Q: The target is A-type ATP synthase subunit F from Thermoprotei.

Target sequence: MLRRIKKYGVAIIGDENLIIGFRLAGVKKVYEISKGSDEHELVRKYLKEALEDPKIGVIIMHEKYGKHVEDIVSEYKGKNIPIILYVPGIEGPMHPDVKEYYKQYVKKVIGFAVEF

Starting binder: SYSKKDVGIVALDFADYISGTPKERKAILKNIRRKLRKMRKRTEKEGNPTIKKAAIAGLMAADQLEEIFKNQ

Predicted starting complex, target first:
């Protein structure tokens, strides 16, 4: 029996501060959203490119970009791979209800709810 | 210690998990969970909500991936 090993990589879509850590970890597929660029257009373009790349199994995205791609992510929910994970970039302010914030944040970061 | 590099390393481990053979996946996932739980426990002591969010999200992703590959 031939065993096929599918080798999946990681793509990161982030600002300069976020992608530095991923470059240091060895992530090769880096989509940088520069300050002053057309953020909406680029984030959508890069996410579509990453979703269409058969070698990408994990897409990491800065959580602030989620607003630009809600429709794309929603349409993608029927697929298991690649996984889209949102990551906070720079430490944000503490929310008054940290526990409730984490519950809502976790649901959003997976890109679709874990069923049941 | 906490760093964005640590999150990147776990992301690469997830890619290795998806790429692995059925036998390799069990060990890789165990390592992923160990790293994420350690990361979460350290941030609970240090009060770093950014890393805690990433660790929780990662553990949920690990559970989802395990379910997807359960029949292999």
């Amino acid at each position: 029996m031939l065993r096929r090993i599918k080798k999946y990589g990681v793509a990161i879509i982030g600002d300069e501060n976020l992608i530095i850590g991923f470059r240091l970890a060895g992530v090769k597929k880096v989509y940088e959203i520069s300050k002053g660029s057309d953020e909406h257009e680029l984030v959508r373009k890069y996410l579509k490119e990453a979703l269409e790349d058969p070698k990408i199994g994990v897409i990491i995205m800065h959580e602030k970009y989620g607003k630009h791609v809600e429709d794309i992510v929603s349409e993608y929910k029927g697929k298991n791979i690649p996984i889209i994970l949102y990551v906070p970039g720079i430490e944000g302010p503490m929310h008054p209800d940290v526990k409730e914030y984490y519950k809502q944040y976790v649901k959003k970061v997976i890109g679709f709810a874990v069923e049941f | 210690s906490y760093s964005k590099k640590d999150v990147g390393i776990v992301a690469l481990d997830f890619a290795d998990y998806i790429s692995g053979t059925p036998k390799e996946r069990k060990a890789i996932l165990k390592n992923i969970r160990r790293k994420l739980r350690k990361m979460r426990k350290r941030t609970e002591k240090e009060g770093n909500p950014t890393i805690k969010k990433a660790a929780i999200a990662g553990l949920m992703a690990a559970d989802q991936l395990e379910e997807i590959f359960k029949n292999q």

A: Every structure and binding outcome here is a computed prediction, with no measurement behind it.

Q: In the binder's third helix, P49 has no steady target contact. What does P49→K do?

A: Predicted binding is about unchanged, so the starting design remains the template, the best so far. The pose shifts, but lysine finds no lasting partner either.

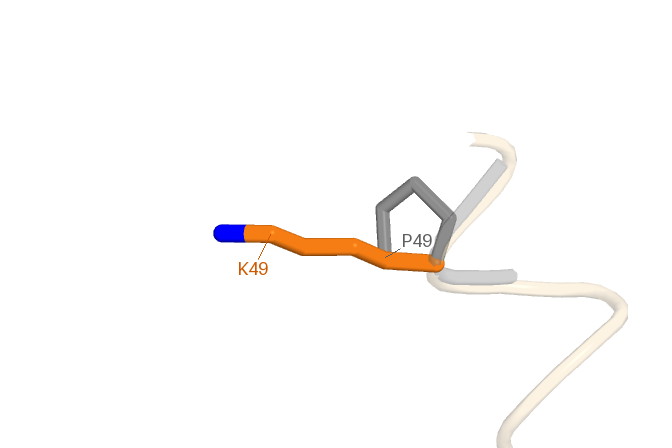
P49→K, with the old binder overlaid on the new pose, old side chain gray and new orange; target residues, blue elsewhere, are too distant to appear. Here and below, any dashes link polar atoms that lie close in one sampled model; the description keeps to bonds found in a majority of the models.

Q: What about P49→R with A15→W? In the first helix, A15 rests against target G9.

A: Predicted affinity falls, and the binder cannot be placed reliably. Since position 49 tolerates lysine, the likelier cause is tryptophan crowding the target strand.

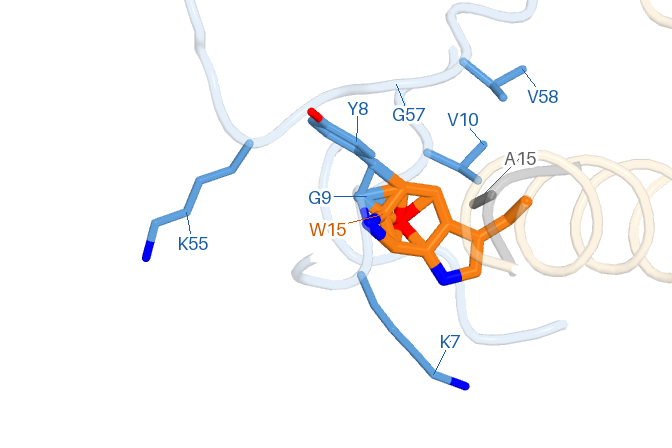
A15→W near target Y8, G9 and V10.

Q: And S19→V? This first-helix serine hydrogen-bonds to the backbone of target Y8.

A: The replacement is predicted to diminish binding, and the pose becomes uncertain. Valine lacks a hydroxyl, so losing that bond is a plausible cause.

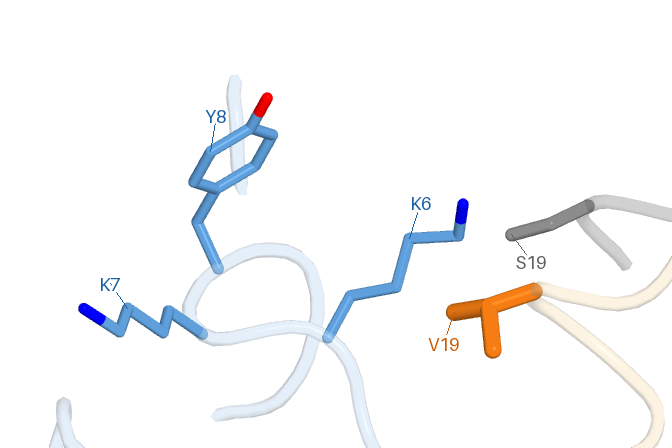
S19→V beside target K6, K7 and Y8.

Q: How do I9→K and K53→M fare? First-helix I9 touches target A25, while third-helix K53 meets target P88 and forms a salt bridge with E63.

A: The modelled interface improves, and this variant becomes the template. In a shifted pose, K9 only grazes A25, M53 lies against target P93 and V98, and binder M60 and Q64 gain contacts. Methionine may suit that nonpolar patch, though neither replacement is tested alone.

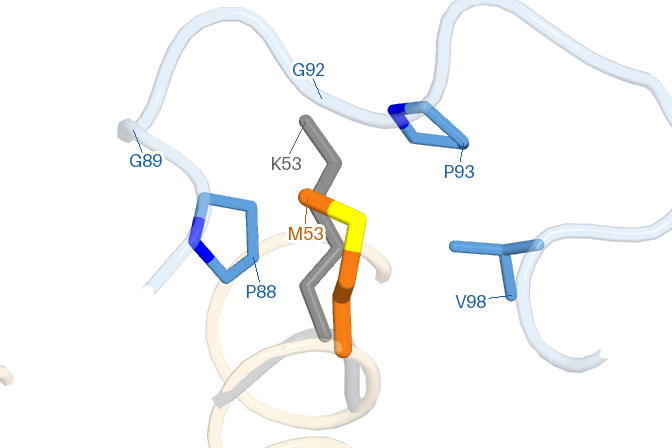
K53→M near target P88, P93 and V98, with the old binder overlaid on the new pose.

Q: What of L12→I and A15→I, where the first helix meets target V27 and G9?

A: Predicted affinity falls sharply, with no dependable pose. As with tryptophan, extra bulk at position 15 may be the trouble, but reshaping residue 12 could contribute.

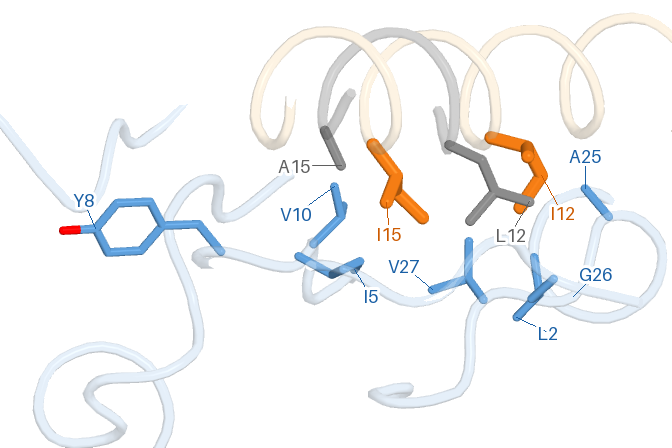
L12→I and A15→I near target Y8, V10 and V27.

Q: Consider I18→M with S19→M. First-helix I18 touches target Y8, G57 and I81; S19 touches target K7 and bonds to Y8's backbone.

A: Predicted binding is greatly reduced, and the binder's placement is unclear. Two long, flexible side chains may sacrifice both a snug fit and serine's hydrogen bond.

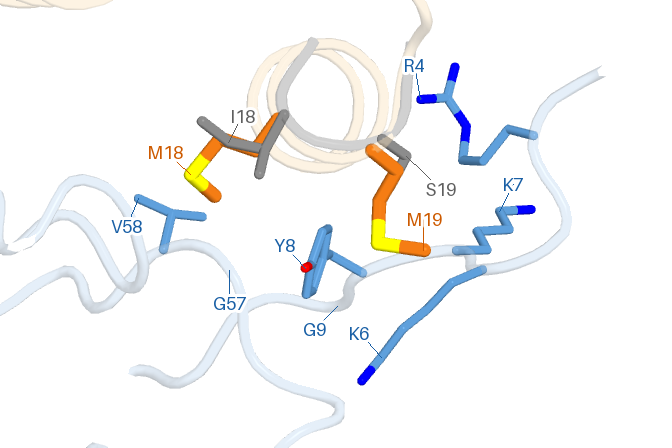
I18→M and S19→M overlaid on the earlier pose, near target K7, Y8 and G57.

Q: Suppose I18→E comes with R40→K? In the second helix, R40 sits near the like-charged target K99.

A: The pair is predicted to diminish binding severely, and no trustworthy pose emerges. R40→K preserves the charge, so suspicion rests mainly on placing glutamate in isoleucine's largely nonpolar surroundings.

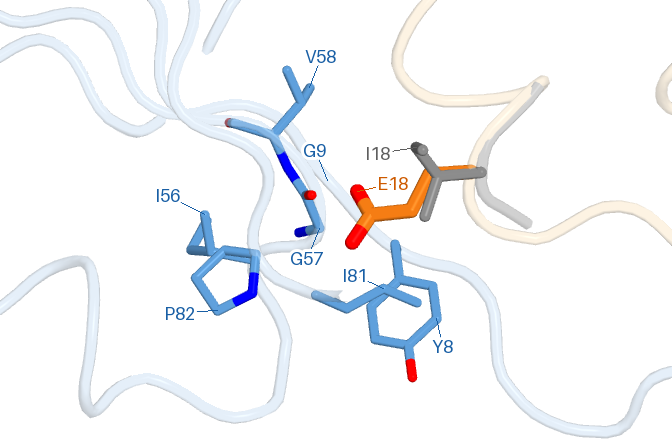
I18→E overlaid on the earlier pose, near target Y8, G57 and I81.

Q: Early in the first helix, K4 touches target I90. What follows from K4→Y?

A: Predicted affinity rises substantially, making this the template. The pose shifts, and tyrosine nestles among target N17, L18, G21, F22 and I90, hydrogen-bonding to the backbone of P88 and I90. Its ring appears to fill a pocket between helix and loop while its hydroxyl secures the loop.

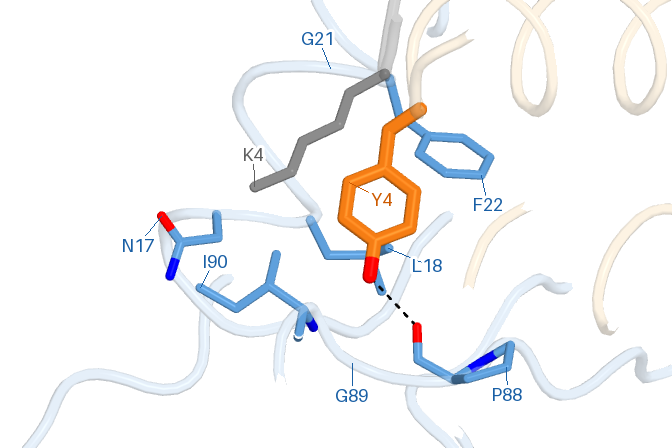
K4→Y among target L18, F22, P88 and I90.

Q: And A11→L, where the first helix rests on target V10 and I60?

A: Predicted binding stays about level, and the template stands. Leucine reaches target I60 and L85, so these strands seem to accept a larger side chain without rewarding it.

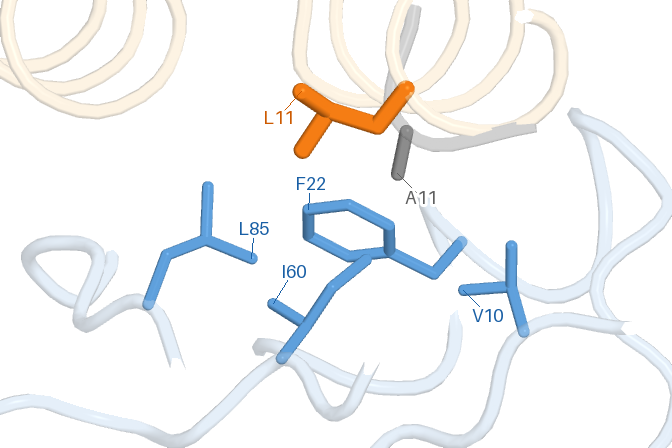
A11→L near target V10, I60 and L85.

Q: Third-helix Q64 touches target I110 and Y102, hydrogen-bonding to the latter. What does Q64→D do?

A: Predicted affinity hardly moves, so Q64 stays. Aspartate keeps the hydrogen bond and the I110 contact, which may be enough here.

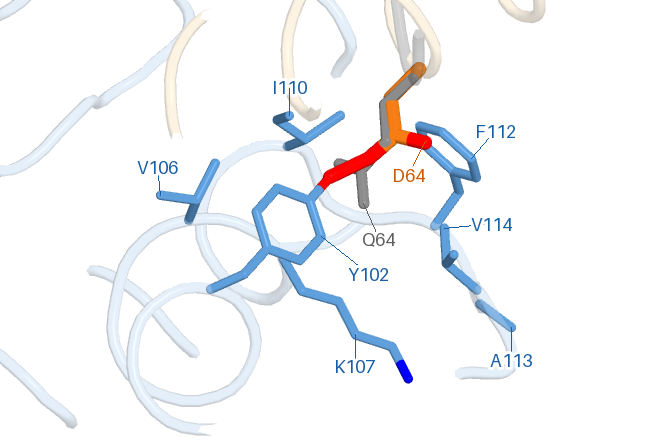
Q64→D beside target Y102 and I110.

Q: How about K52→E with A57→K in the third helix? K52 has no steady partner, and A57 touches target Y101.

A: Together they are predicted to boost binding, and both enter the template. E52 meets target V98, while K57 lies against target Y86 and forms a salt bridge with E63. Binder R40 also gains a hydrogen bond to target Y102. The new charge pair plausibly helps, but the replacements' contributions cannot be separated.

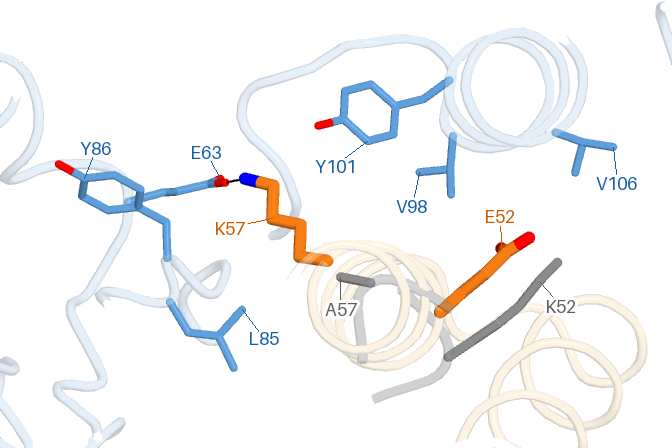
K52→E and A57→K near target E63, Y86 and V98.

Q: What happens with Y4→L and M53→S? Y4 occupies its pocket, and M53 now touches target P88, P93, H95, V98 and Y101.

A: The modelled interface deteriorates. L4 retains only target L18, without the backbone bonds, and S53 merely brushes P88 and P93. Both smaller side chains probably leave useful surface uncovered.

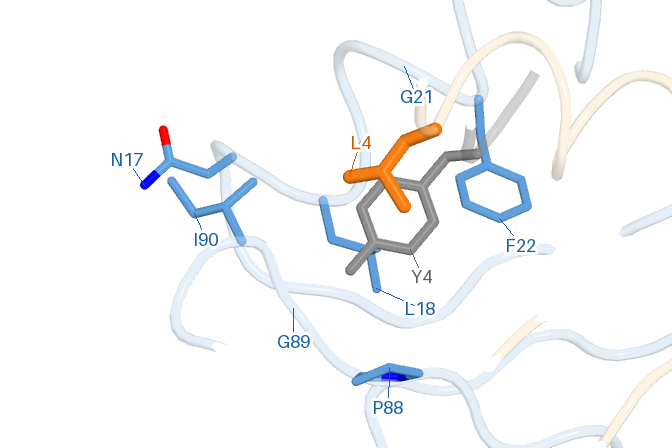
Y4→L near target L18, F22 and I90.

Q: Third-helix T50 leans on target P88. What about T50→A?

A: Predicted binding is essentially unchanged, and the template keeps threonine. Alanine only skims the target loop around P88, suggesting that threonine's contact adds little.

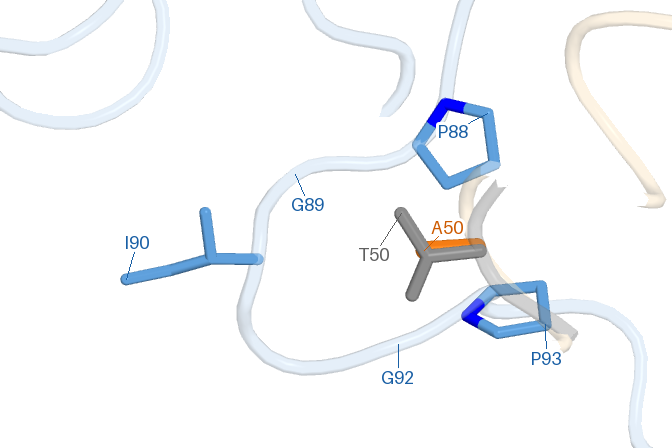
T50→A beside target P88, G89 and P93.

Q: And Y4→V in the pocket, together with R40→L, where arginine bonds to target Y102?

A: Here predicted affinity falls. Valine still touches target L18, G21 and F22 but misses the loop, and L40 has no lasting contact. Lost hydrogen bonds at either site could be responsible.

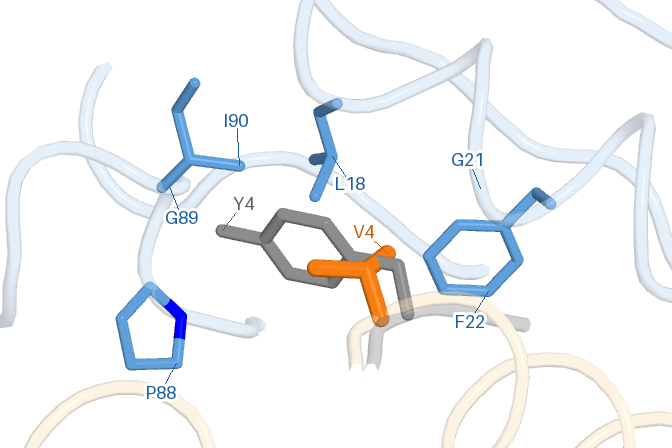
Y4→V near target L18, G21 and F22.

Q: Late in the third helix, L65 touches target I83 and I68 touches target N80. What do L65→V and I68→L do?

A: They leave predicted binding much the same and are not carried forward. Each keeps its partner, so the exact nonpolar shape seems unimportant.

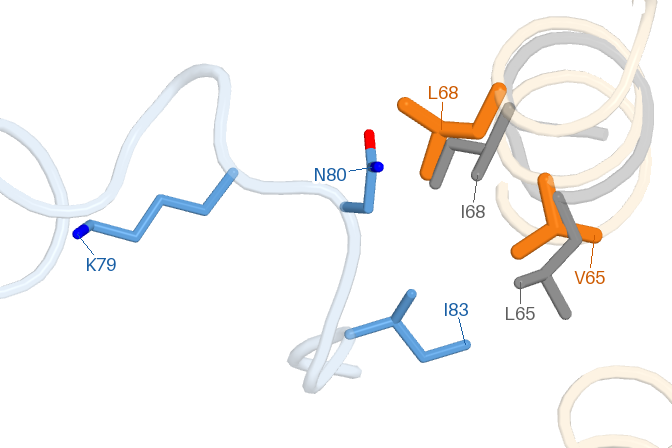
L65→V and I68→L near target N80 and I83.

Q: What of F14→M with L59→M? First-helix F14 grazes target V58, and third-helix L59 rests on target Y105.

A: Predicted affinity holds roughly steady, as does the template. M14 lightly touches target V58 and I83, while M59 meets Y102 and Y105. Methionine apparently offers comparable nonpolar surface.

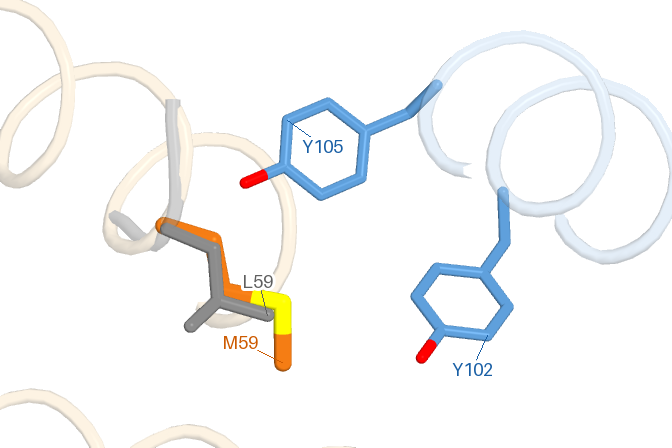
L59→M beside target Y102 and Y105.

Q: How does Y4→R in the pocket fare alongside L65→V, next to target I83?

A: The modelled interface deteriorates markedly. Arginine touches target L18, G21 and F22 but makes none of tyrosine's backbone bonds. V65 keeps its contact and is tolerated in another variant, so exchanging the ring for a charged chain is the likely cause.

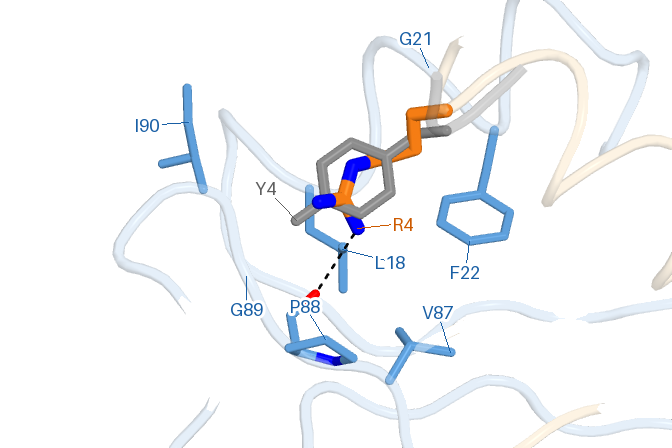
Y4→R near target L18, F22 and P88.

Q: And Y4→E in that pocket with M60→Y? Third-helix M60 lies against target Y101 and Y105.

A: Predicted binding is much reduced. The pose shifts, with Y60 meeting target V106 and V109 instead. E4 touches target L18, G21, F22 and I90 without the backbone bonds. A charge probably suits this pocket poorly, though Y60 may share the blame.

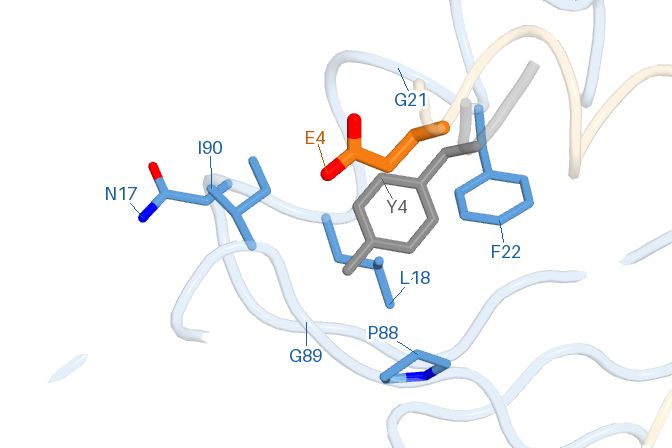
Y4→E near target L18, F22 and I90.

Q: What about A54→E with D63→P in the third helix? A54 touches target V87, and D63 hydrogen-bonds to target Y105.

A: Predicted affinity falls steeply, leaving no reliable pose to explain why. Glutamate may crowd a nonpolar contact, while proline could distort the helix and cannot make aspartate's side-chain bond.

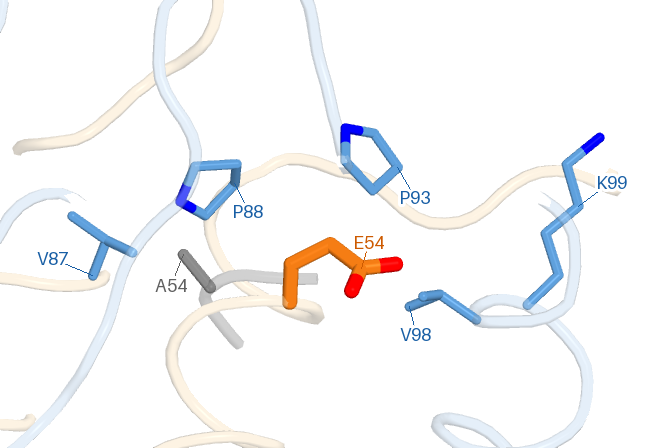
A54→E near target V87, P88 and V98.

Q: Which design ranks best overall?

A: The template carrying K4→Y, I9→K, K52→E, K53→M and A57→K, whose predicted binding is greatly improved over the start.

Its sequence: SYSYKDVGKVALDFADYISGTPKERKAILKNIRRKLRKMRKRTEKEGNPTIEMAAIKGLMAADQLEEIFKNQ

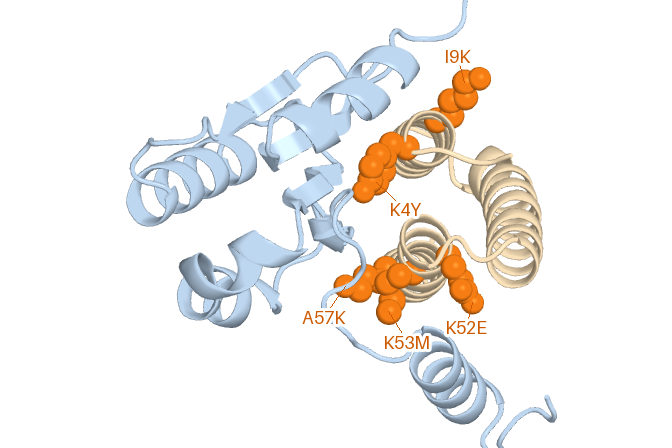
The final complex, target pale blue and binder pale orange, with side chains that differ from the start as orange spheres.

Q: What does this target want from a binder?

A: The predictions most clearly favor tyrosine at binder position 4, lying against target L18 and F22 and bonding to the backbone from P88 to I90. In the third helix, they favor methionine at 53 against target P93 and V98, and lysine at 57 opposite target E63, although each is judged only alongside another replacement. Along the first helix, the preference appears to be for a small residue at 15, nonpolar isoleucine at 18 and hydrogen-bonding serine at 19.

Binder positions 11, 14, 50, 59, 64, 65 and 68 tolerate the modest changes tried. The predictions argue against aliphatic or charged residues at 4, bulk at 15 and losing the hydroxyl at 19. Less certainly, they also disfavor charge at 18 or 54, a short side chain at 53 and proline within the third helix at 63.